Scientist: The target is a LytTr DNA-binding domain-containing protein from Chitinophaga. Its site spans several strands and adjoining loops, and our binder is a nanobody.

Target: MKEGILIFTKNGIHEVVFYEEIIYITVQKHYILLKLTDGRSLPAKYSLKQIEKQLPPNIFFRTHRNYIVSLRCIKSVGADTIIVKGGDEILLTQEIRKSFFNLFTVIGSGENEGARDGISPPRDRISPPRALSSKPPQNPS

Starting nanobody: DVQLVESGGGLVQPGGSLRLSCAASESGNGKYPMAWYRQGPGEQRELVAVIDDDGEPFYADSVKGRFTISRDNAKNMVYLLMSNLRPEDTAVYYCNRNDGGPWGQGTQVTVSS

The two are predicted to dock like this:
Amino acid sequence: MKEGILIFTKNGIHEVVFYEEIIYITVQKHYILLKLTDGRSLPAKYSLKQIEKQLPPNIFFRTHRNYIVSLRCIKSVGADTIIVKGGDEILLTQEIRKSFFNLFTVIGSGENEGARDGISPPRDRISPPRALSSKPPQNPS
Amino acid sequence: DVQLVESGGGLVQPGGSLRLSCAASESGNGKYPMAWYRQGPGEQRELVAVIDDDGEPFYADSVKGRFTISRDNAKNMVYLLMSNLRPEDTAVYYCNRNDGGPWGQGTQVTVSS
């Protein structure tokens, strides 16, 4: 139904951001920061809680208190992180990890880290990289 | 369309300061947020700072407290005052209206001991 985000400005030149342009949304203090596919980052005075309610849940998913990701822009999934288009790493909480995986058709186990051997039950053999925090520093509000 | 020209880069020692300038070819840019980005060797371009149409700044955490963005709409200028520079601030710096327009050539900042 909706095509994207319209950000009203005081000067009357309002900004249009289509959903397909958004890689992820994060927060810094009283701003959300929209990371876009063309390399732009747009700050707007709003909250992740507010924008989450307005975004289509089949396209965007809240992965962490500080992150909403576009499902279309995900490259890979690790233990505690998601790597997105452009190479950024987005935090994924353990609490919502199962809900996140339910959005995908899963081949293999998909739930645990255990390496398969002759004794262990078959598990997902493609282990994500260990979570390394390489995201830019953020100031929580 | 608007043309933006970056200047003021150079070689500076760690702890030093530089002031970057962004000159716009057209008037009326005070209506738009203006941004500085940077791109280090082998890295993606990243946001450094934004100044909105009200003059309110936003800073990336990596530069907060060290960099100051400002604008002079009468002169169609945007500035980035960089203080306490570090080697990791070495990059080509670009200004942009943050509207998806083309990038200029930027200005090189090199922080080296």

Colleague: All structures and outcomes here are computed predictions, untested by experiment. Numbering is sequential along each chain, without an antibody scheme.

Scientist: The first step is F58Y/G100D. F58 in CDR2 rests against target Q28, Y31, L33 and P43, while G100 in CDR3 grazes target D38 and R40. I'm curious: is the target held more firmly?

Colleague: No, far less firmly in the prediction, with no reliable binding pose. The added hydroxyl may suit that partly nonpolar patch poorly, or the aspartate may repel target D38.

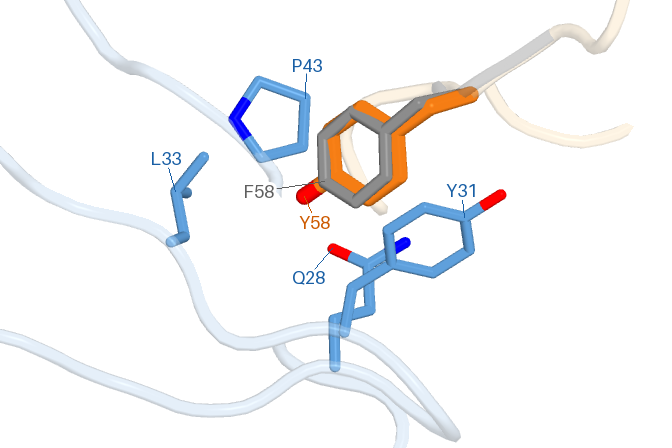
F58Y overlaid on the parent pose, with the old side chain gray, the new orange, and target Q28, Y31, L33 and P43 blue. Throughout, dashed lines are the polar contacts of just the one model drawn; a bond that most other predictions lack is treated as absent in the text.

Scientist: P57 in CDR2 skims target Y31, and N98 in CDR3 hydrogen-bonds to target R40 and S41. Would P57S/N98T bind better or worse than the parent sequence?

Colleague: Far worse, as modelled, and its placement is uncertain. Serine could loosen CDR2, or branched threonine could disturb those bonds.

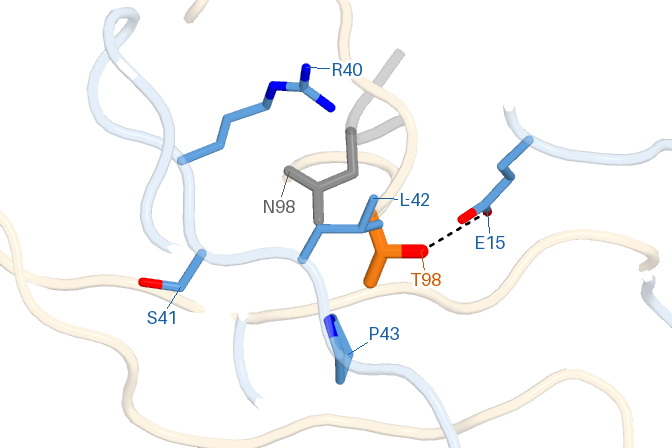
N98T near target E15, R40, S41, L42 and P43.

Scientist: Y32D/G100L replaces a CDR1 tyrosine lying against target I13 and the glycine near target D38 and R40. Does it hurt binding?

Colleague: Yes, predicted binding suffers, and no clear pose emerges. Aspartate may be a poor neighbour for isoleucine, or leucine too bulky for CDR3.

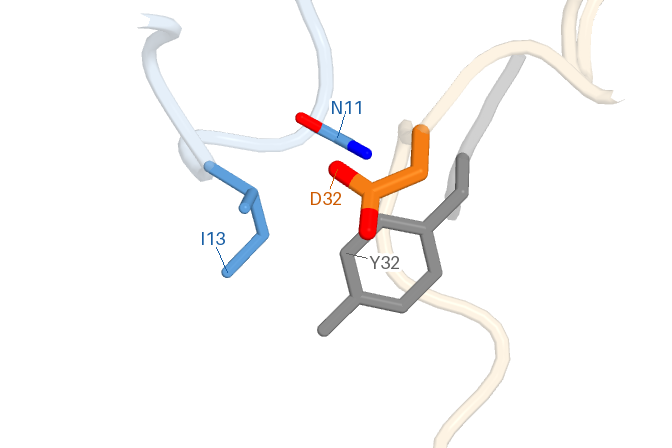
Y32D on the parent pose, beside target N11 and I13.

Scientist: G28 in CDR1 has no steady contact, whereas F58 covers the patch around target L33. How would you describe the impact of G28L/F58L?

Colleague: Negative, the prediction says, with no dependable pose. Leucine stays hydrophobic but lacks the flat ring that may fit this patch, though G28L could also contribute.

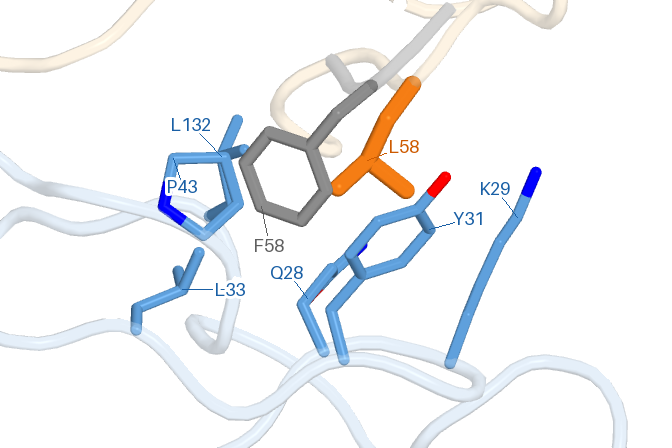
F58L among target Q28, K29, Y31, L33 and P43.

Scientist: E56 in CDR2 hydrogen-bonds to target Y31 and forms a salt bridge with target K45. D99 in CDR3 brushes target R40. Does E56D/D99E make the binder stickier?

Colleague: No, it is predicted to be far less sticky, with its position unresolved. Both charges survive, so side-chain length or loop shape may be responsible.

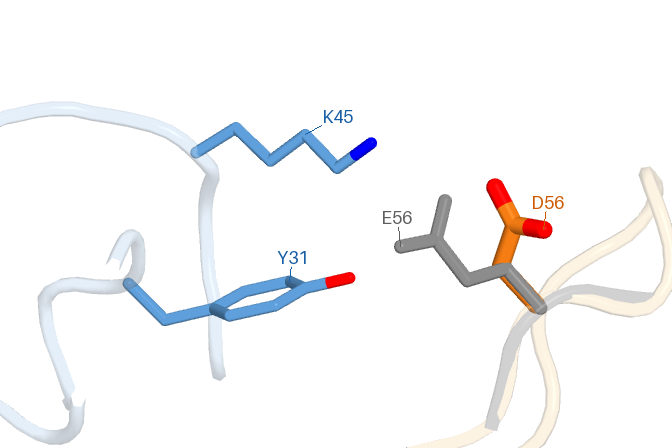
E56D on the parent pose, with target Y31 and K45.

Scientist: F58L/D99K changes the ring over target L33 and the acid near target R40. Does it leave the target bound more firmly?

Colleague: No, less firmly by prediction, and without a settled pose. Losing the ring is again a suspect, and lysine could repel target R40.

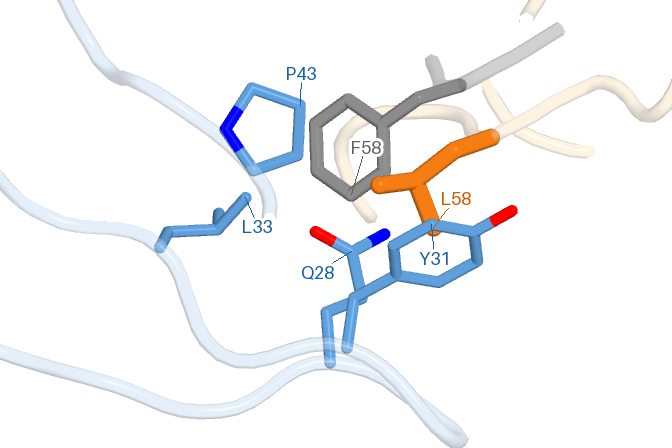
F58L with target Q28, Y31, L33 and P43.

Scientist: F58W/N98P alters that same ring and the asparagine bonded to target R40 and S41. Better or worse than the parent sequence?

Colleague: Far worse, as computed, with no trustworthy contacts. Tryptophan may be oversized, while proline restricts the backbone and cannot donate a hydrogen bond.

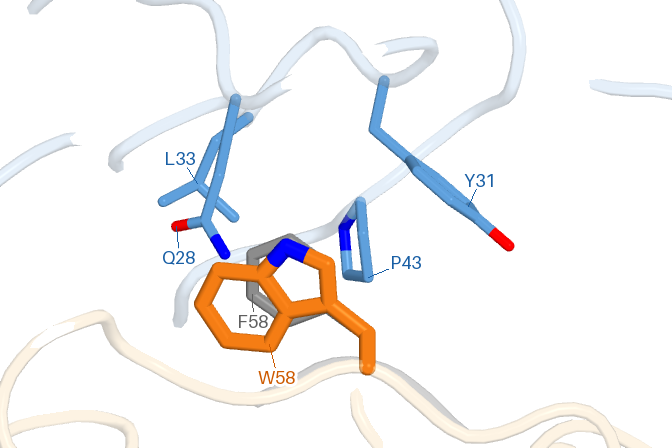
F58W on the parent pose, against target Q28, Y31, L33 and P43.

Scientist: In CDR2, D53 bonds to target N11's backbone, E56 engages target Y31 and K45, and Y59's backbone bonds to target Q28. Does D53P/E56Q/Y59W hurt binding?

Colleague: No, predicted binding is essentially unchanged, so the parent sequence stays. P53 leans on target N11, Q56 loses steady contact, and W59 keeps the backbone bond. Framework R45 gains a backbone bond to target K35. The salt bridge seems dispensable here, or its loss is offset.

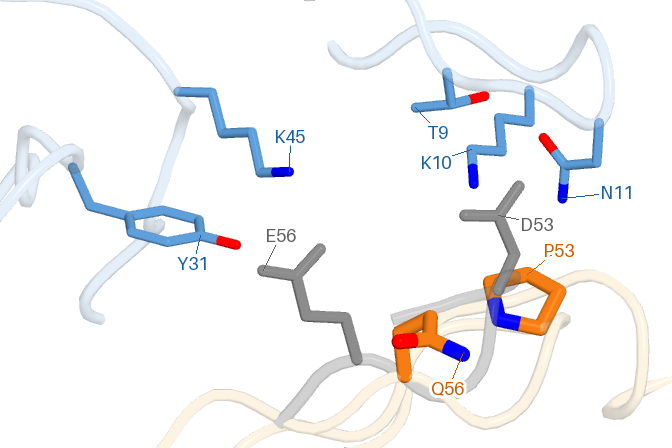
D53P/E56Q near target K10, N11, Y31 and K45.

Scientist: In CDR1, Y32 meets target I13 and P33 just reaches target E15. What is the impact of Y32K/P33H?

Colleague: Negligible in the prediction, and it isn't kept. Binder K32 and K31 both lose touch with target I13, while H33 only grazes target T9 and E15. That suggests the I13 contact contributes little.

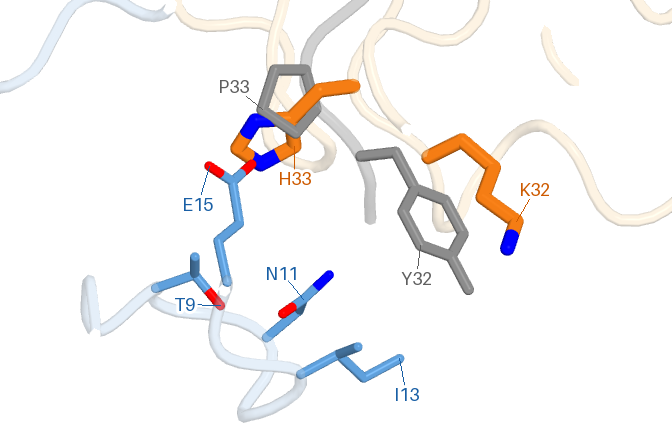
Y32K/P33H beside target T9, N11, I13 and E15.

Scientist: P33E/F58M replaces the proline near target E15 and the ring over target L33. Is this binder stickier?

Colleague: No, much less sticky as modelled, with no convincing pose. Glutamate may repel target E15, and flexible methionine may replace the ring poorly.

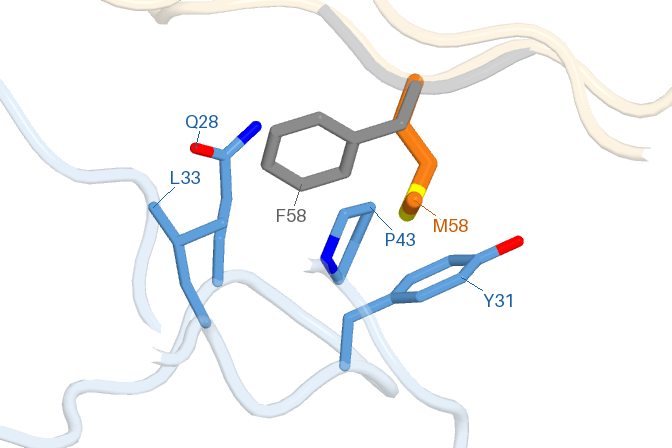
F58M on the parent pose, with target Q28, Y31, L33 and P43.

Scientist: Binder D99 and G100 lightly contact target R40, and G100 also target D38. I wonder whether D99S/G100D gives a firmer hold.

Colleague: No, the expected hold is far weaker and the pose uncertain. Both steps containing G100D fare badly, hinting that an acid near target D38 is unwelcome, though neither isolates it.

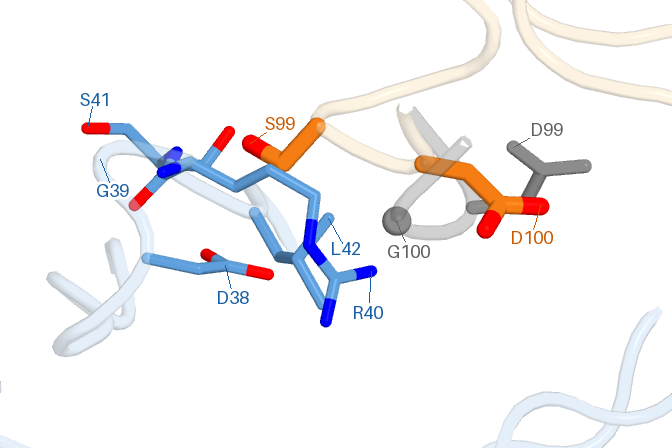
D99S/G100D on the parent pose, near target D38, G39 and R40.

Scientist: Y59's backbone bonds to target Q28, and D99 sits at the edge of target R40. Would Y59W/D99G bind better or worse?

Colleague: Far worse, by prediction, with no reliable placement. Y59W is tolerated alongside D53P/E56Q, so glycine loosening CDR3 is the likelier cause.

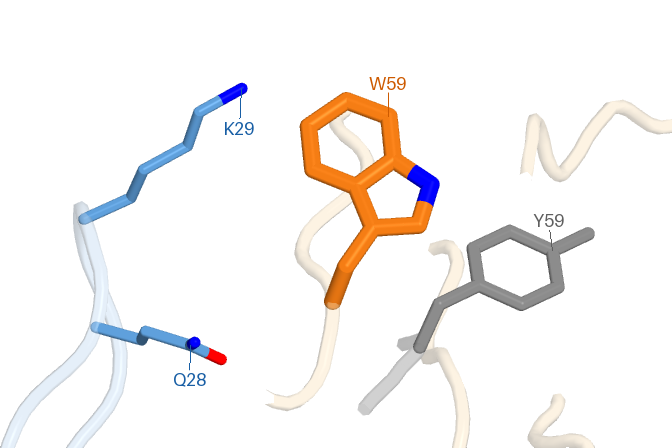
Y59W beside target Q28 and K29.

Scientist: D54 in CDR2 forms a salt bridge with target K10, F58 covers target L33, and N98 bonds to target R40 and S41. Does D54E/F58L/N98Q hurt?

Colleague: Yes, it weakens predicted binding and leaves the pose unclear. Longer side chains may misplace the polar groups, and every variant lacking F58 has lost ground.

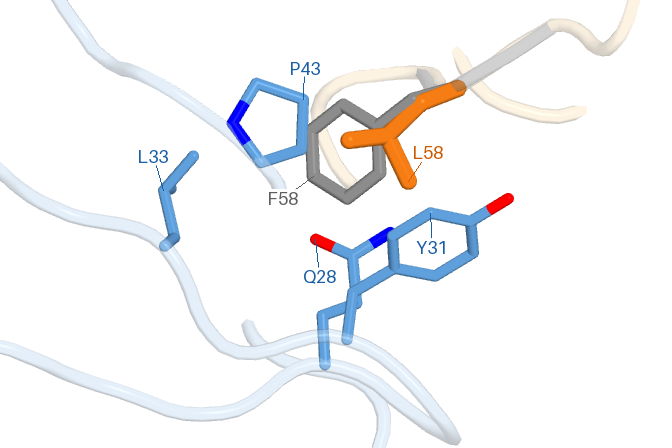
F58L on the parent pose, among target Q28, Y31, L33 and P43.

Scientist: D54P/Y59N changes the acid paired with target K10 and the tyrosine whose backbone bonds to target Q28. How would you describe its impact?

Colleague: Positive, according to the prediction, and this becomes the parent sequence. P54 touches target K10 without the salt bridge, and N59 keeps the backbone bond. Framework L47 now meets target P43, and binder D52 hydrogen-bonds to target N11. Proline may steady CDR2, although Y59N could equally contribute.

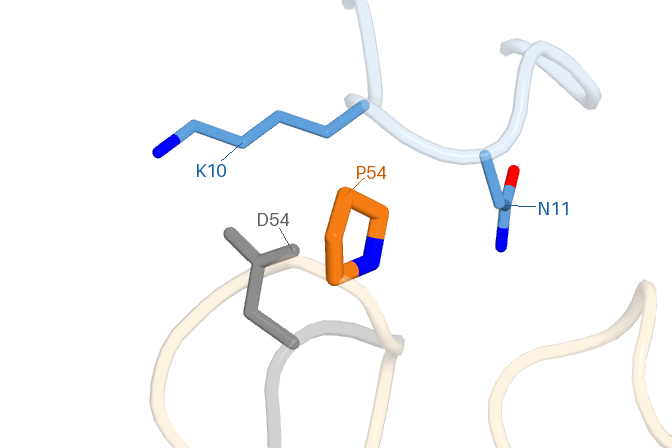
D54P next to target K10 and N11.

Scientist: P54 rests on target K10, neighbouring G55 grazes it, and G100 skims target D38 and R40. Does P54S/G55M/G100S make this parent stickier?

Colleague: No, far less sticky in the model, with no dependable pose. Replacing a proline and two glycines may upset the loops' turns.

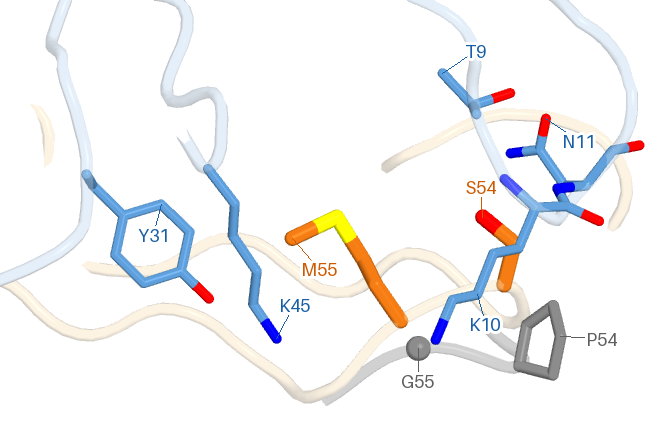
P54S/G55M on the parent pose, near target K10, N11, Y31 and K45.

Scientist: G30 in CDR1 has no steady partner, Y32 contacts target I13, and P54 contacts target K10. Does G30N/Y32D/P54D bind the target more firmly?

Colleague: No, far less firmly as computed, and its contacts are unresolved. Y32D features in another loss, whereas lysine there is tolerated, so the acid may matter more than the missing ring.

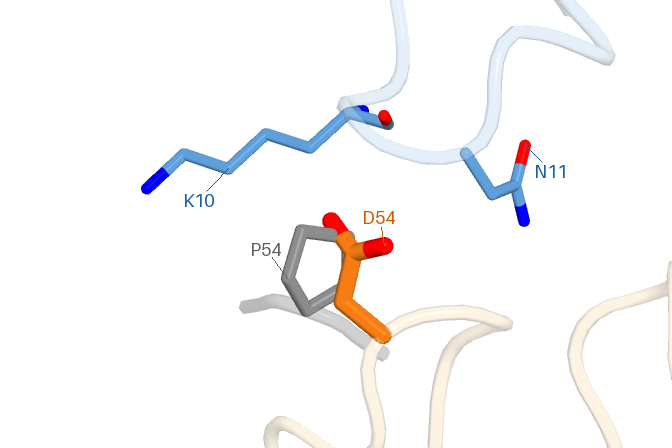
P54D on the parent pose, with target K10 and N11.

Scientist: D52 in CDR2 bonds to target N11, P54 touches target K10, and D99 brushes target R40. Would D52F/P54D/D99Q bind better or worse?

Colleague: Far better, by prediction, making it the new parent sequence. F52 lies against target Y31 and P43, D54 regains its salt bridge, and Q99's backbone bonds to target R40. Binder D53 gains hydrogen bonds to target K10 and N11. Meanwhile binder K31 and N98 lose bonds to target N11 and S41 respectively, and L47 leaves target P43. A second ring covering the nonpolar patch plausibly helps, but the substitutions cannot be credited separately.

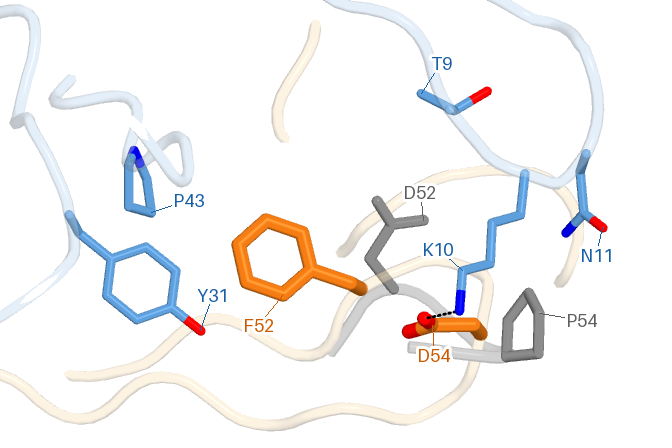
D52F/P54D among target K10, N11, Y31 and P43.

Scientist: Neither N29 in CDR1 nor G101 in CDR3 steadily contacts the target. Does N29L/G101S hurt binding?

Colleague: No, it helps predicted binding and is kept. Neither new residue makes steady contact, so direct interactions don't explain the gain. Binder P33 now meets target T9, and N98 hydrogen-bonds to target E15, perhaps through shifts in the loops.

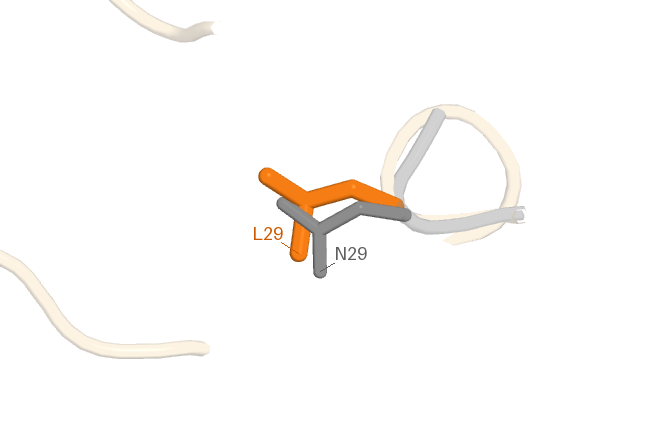
N29L, with no target residue close enough to draw.

Scientist: Which design comes out best overall?

Colleague: The one carrying N29L/D52F/Y59N/D99Q/G101S, with position 54 back to aspartate. It is predicted to bind far better than the start, with a confidently modelled interface.

Final nanobody: DVQLVESGGGLVQPGGSLRLSCAASESGLGKYPMAWYRQGPGEQRELVAVIFDDGEPFNADSVKGRFTISRDNAKNMVYLLMSNLRPEDTAVYYCNRNQGSPWGQGTQVTVSS

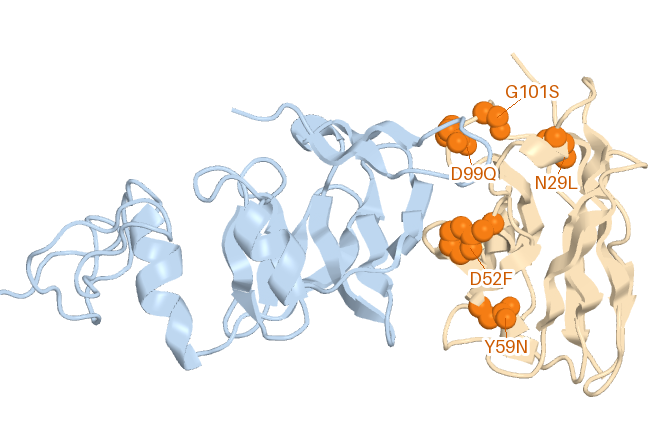
The final complex, with the target pale blue, the binder pale orange, and side chains differing from the start as orange spheres.

Scientist: So what does this target want from a binder?

Colleague: The predictions favor a hydrophobic CDR2 centre: F58 over target Q28, Y31, L33 and P43, with F52 and V50 sharing that patch. Around it they favor acids, with D53 bonding to the target's K10–N11 loop, D54 pairing with target K10, and E56 with target K45, although each can be replaced in some combination.

In CDR3 they favor neutral amides. In the final model, N98 bonds to target E15 and R40, and Q99 to target I13's backbone. The framework also participates, notably Y37 at target R40 and S41, and D61 at target Q28. Binder position 59 bonds through its backbone and accepts different side chains.

They argue against replacing F58, N98 or G100, or putting acids at binder positions 32 and 33. Those cautions remain inferences, because each substitution comes bundled with others.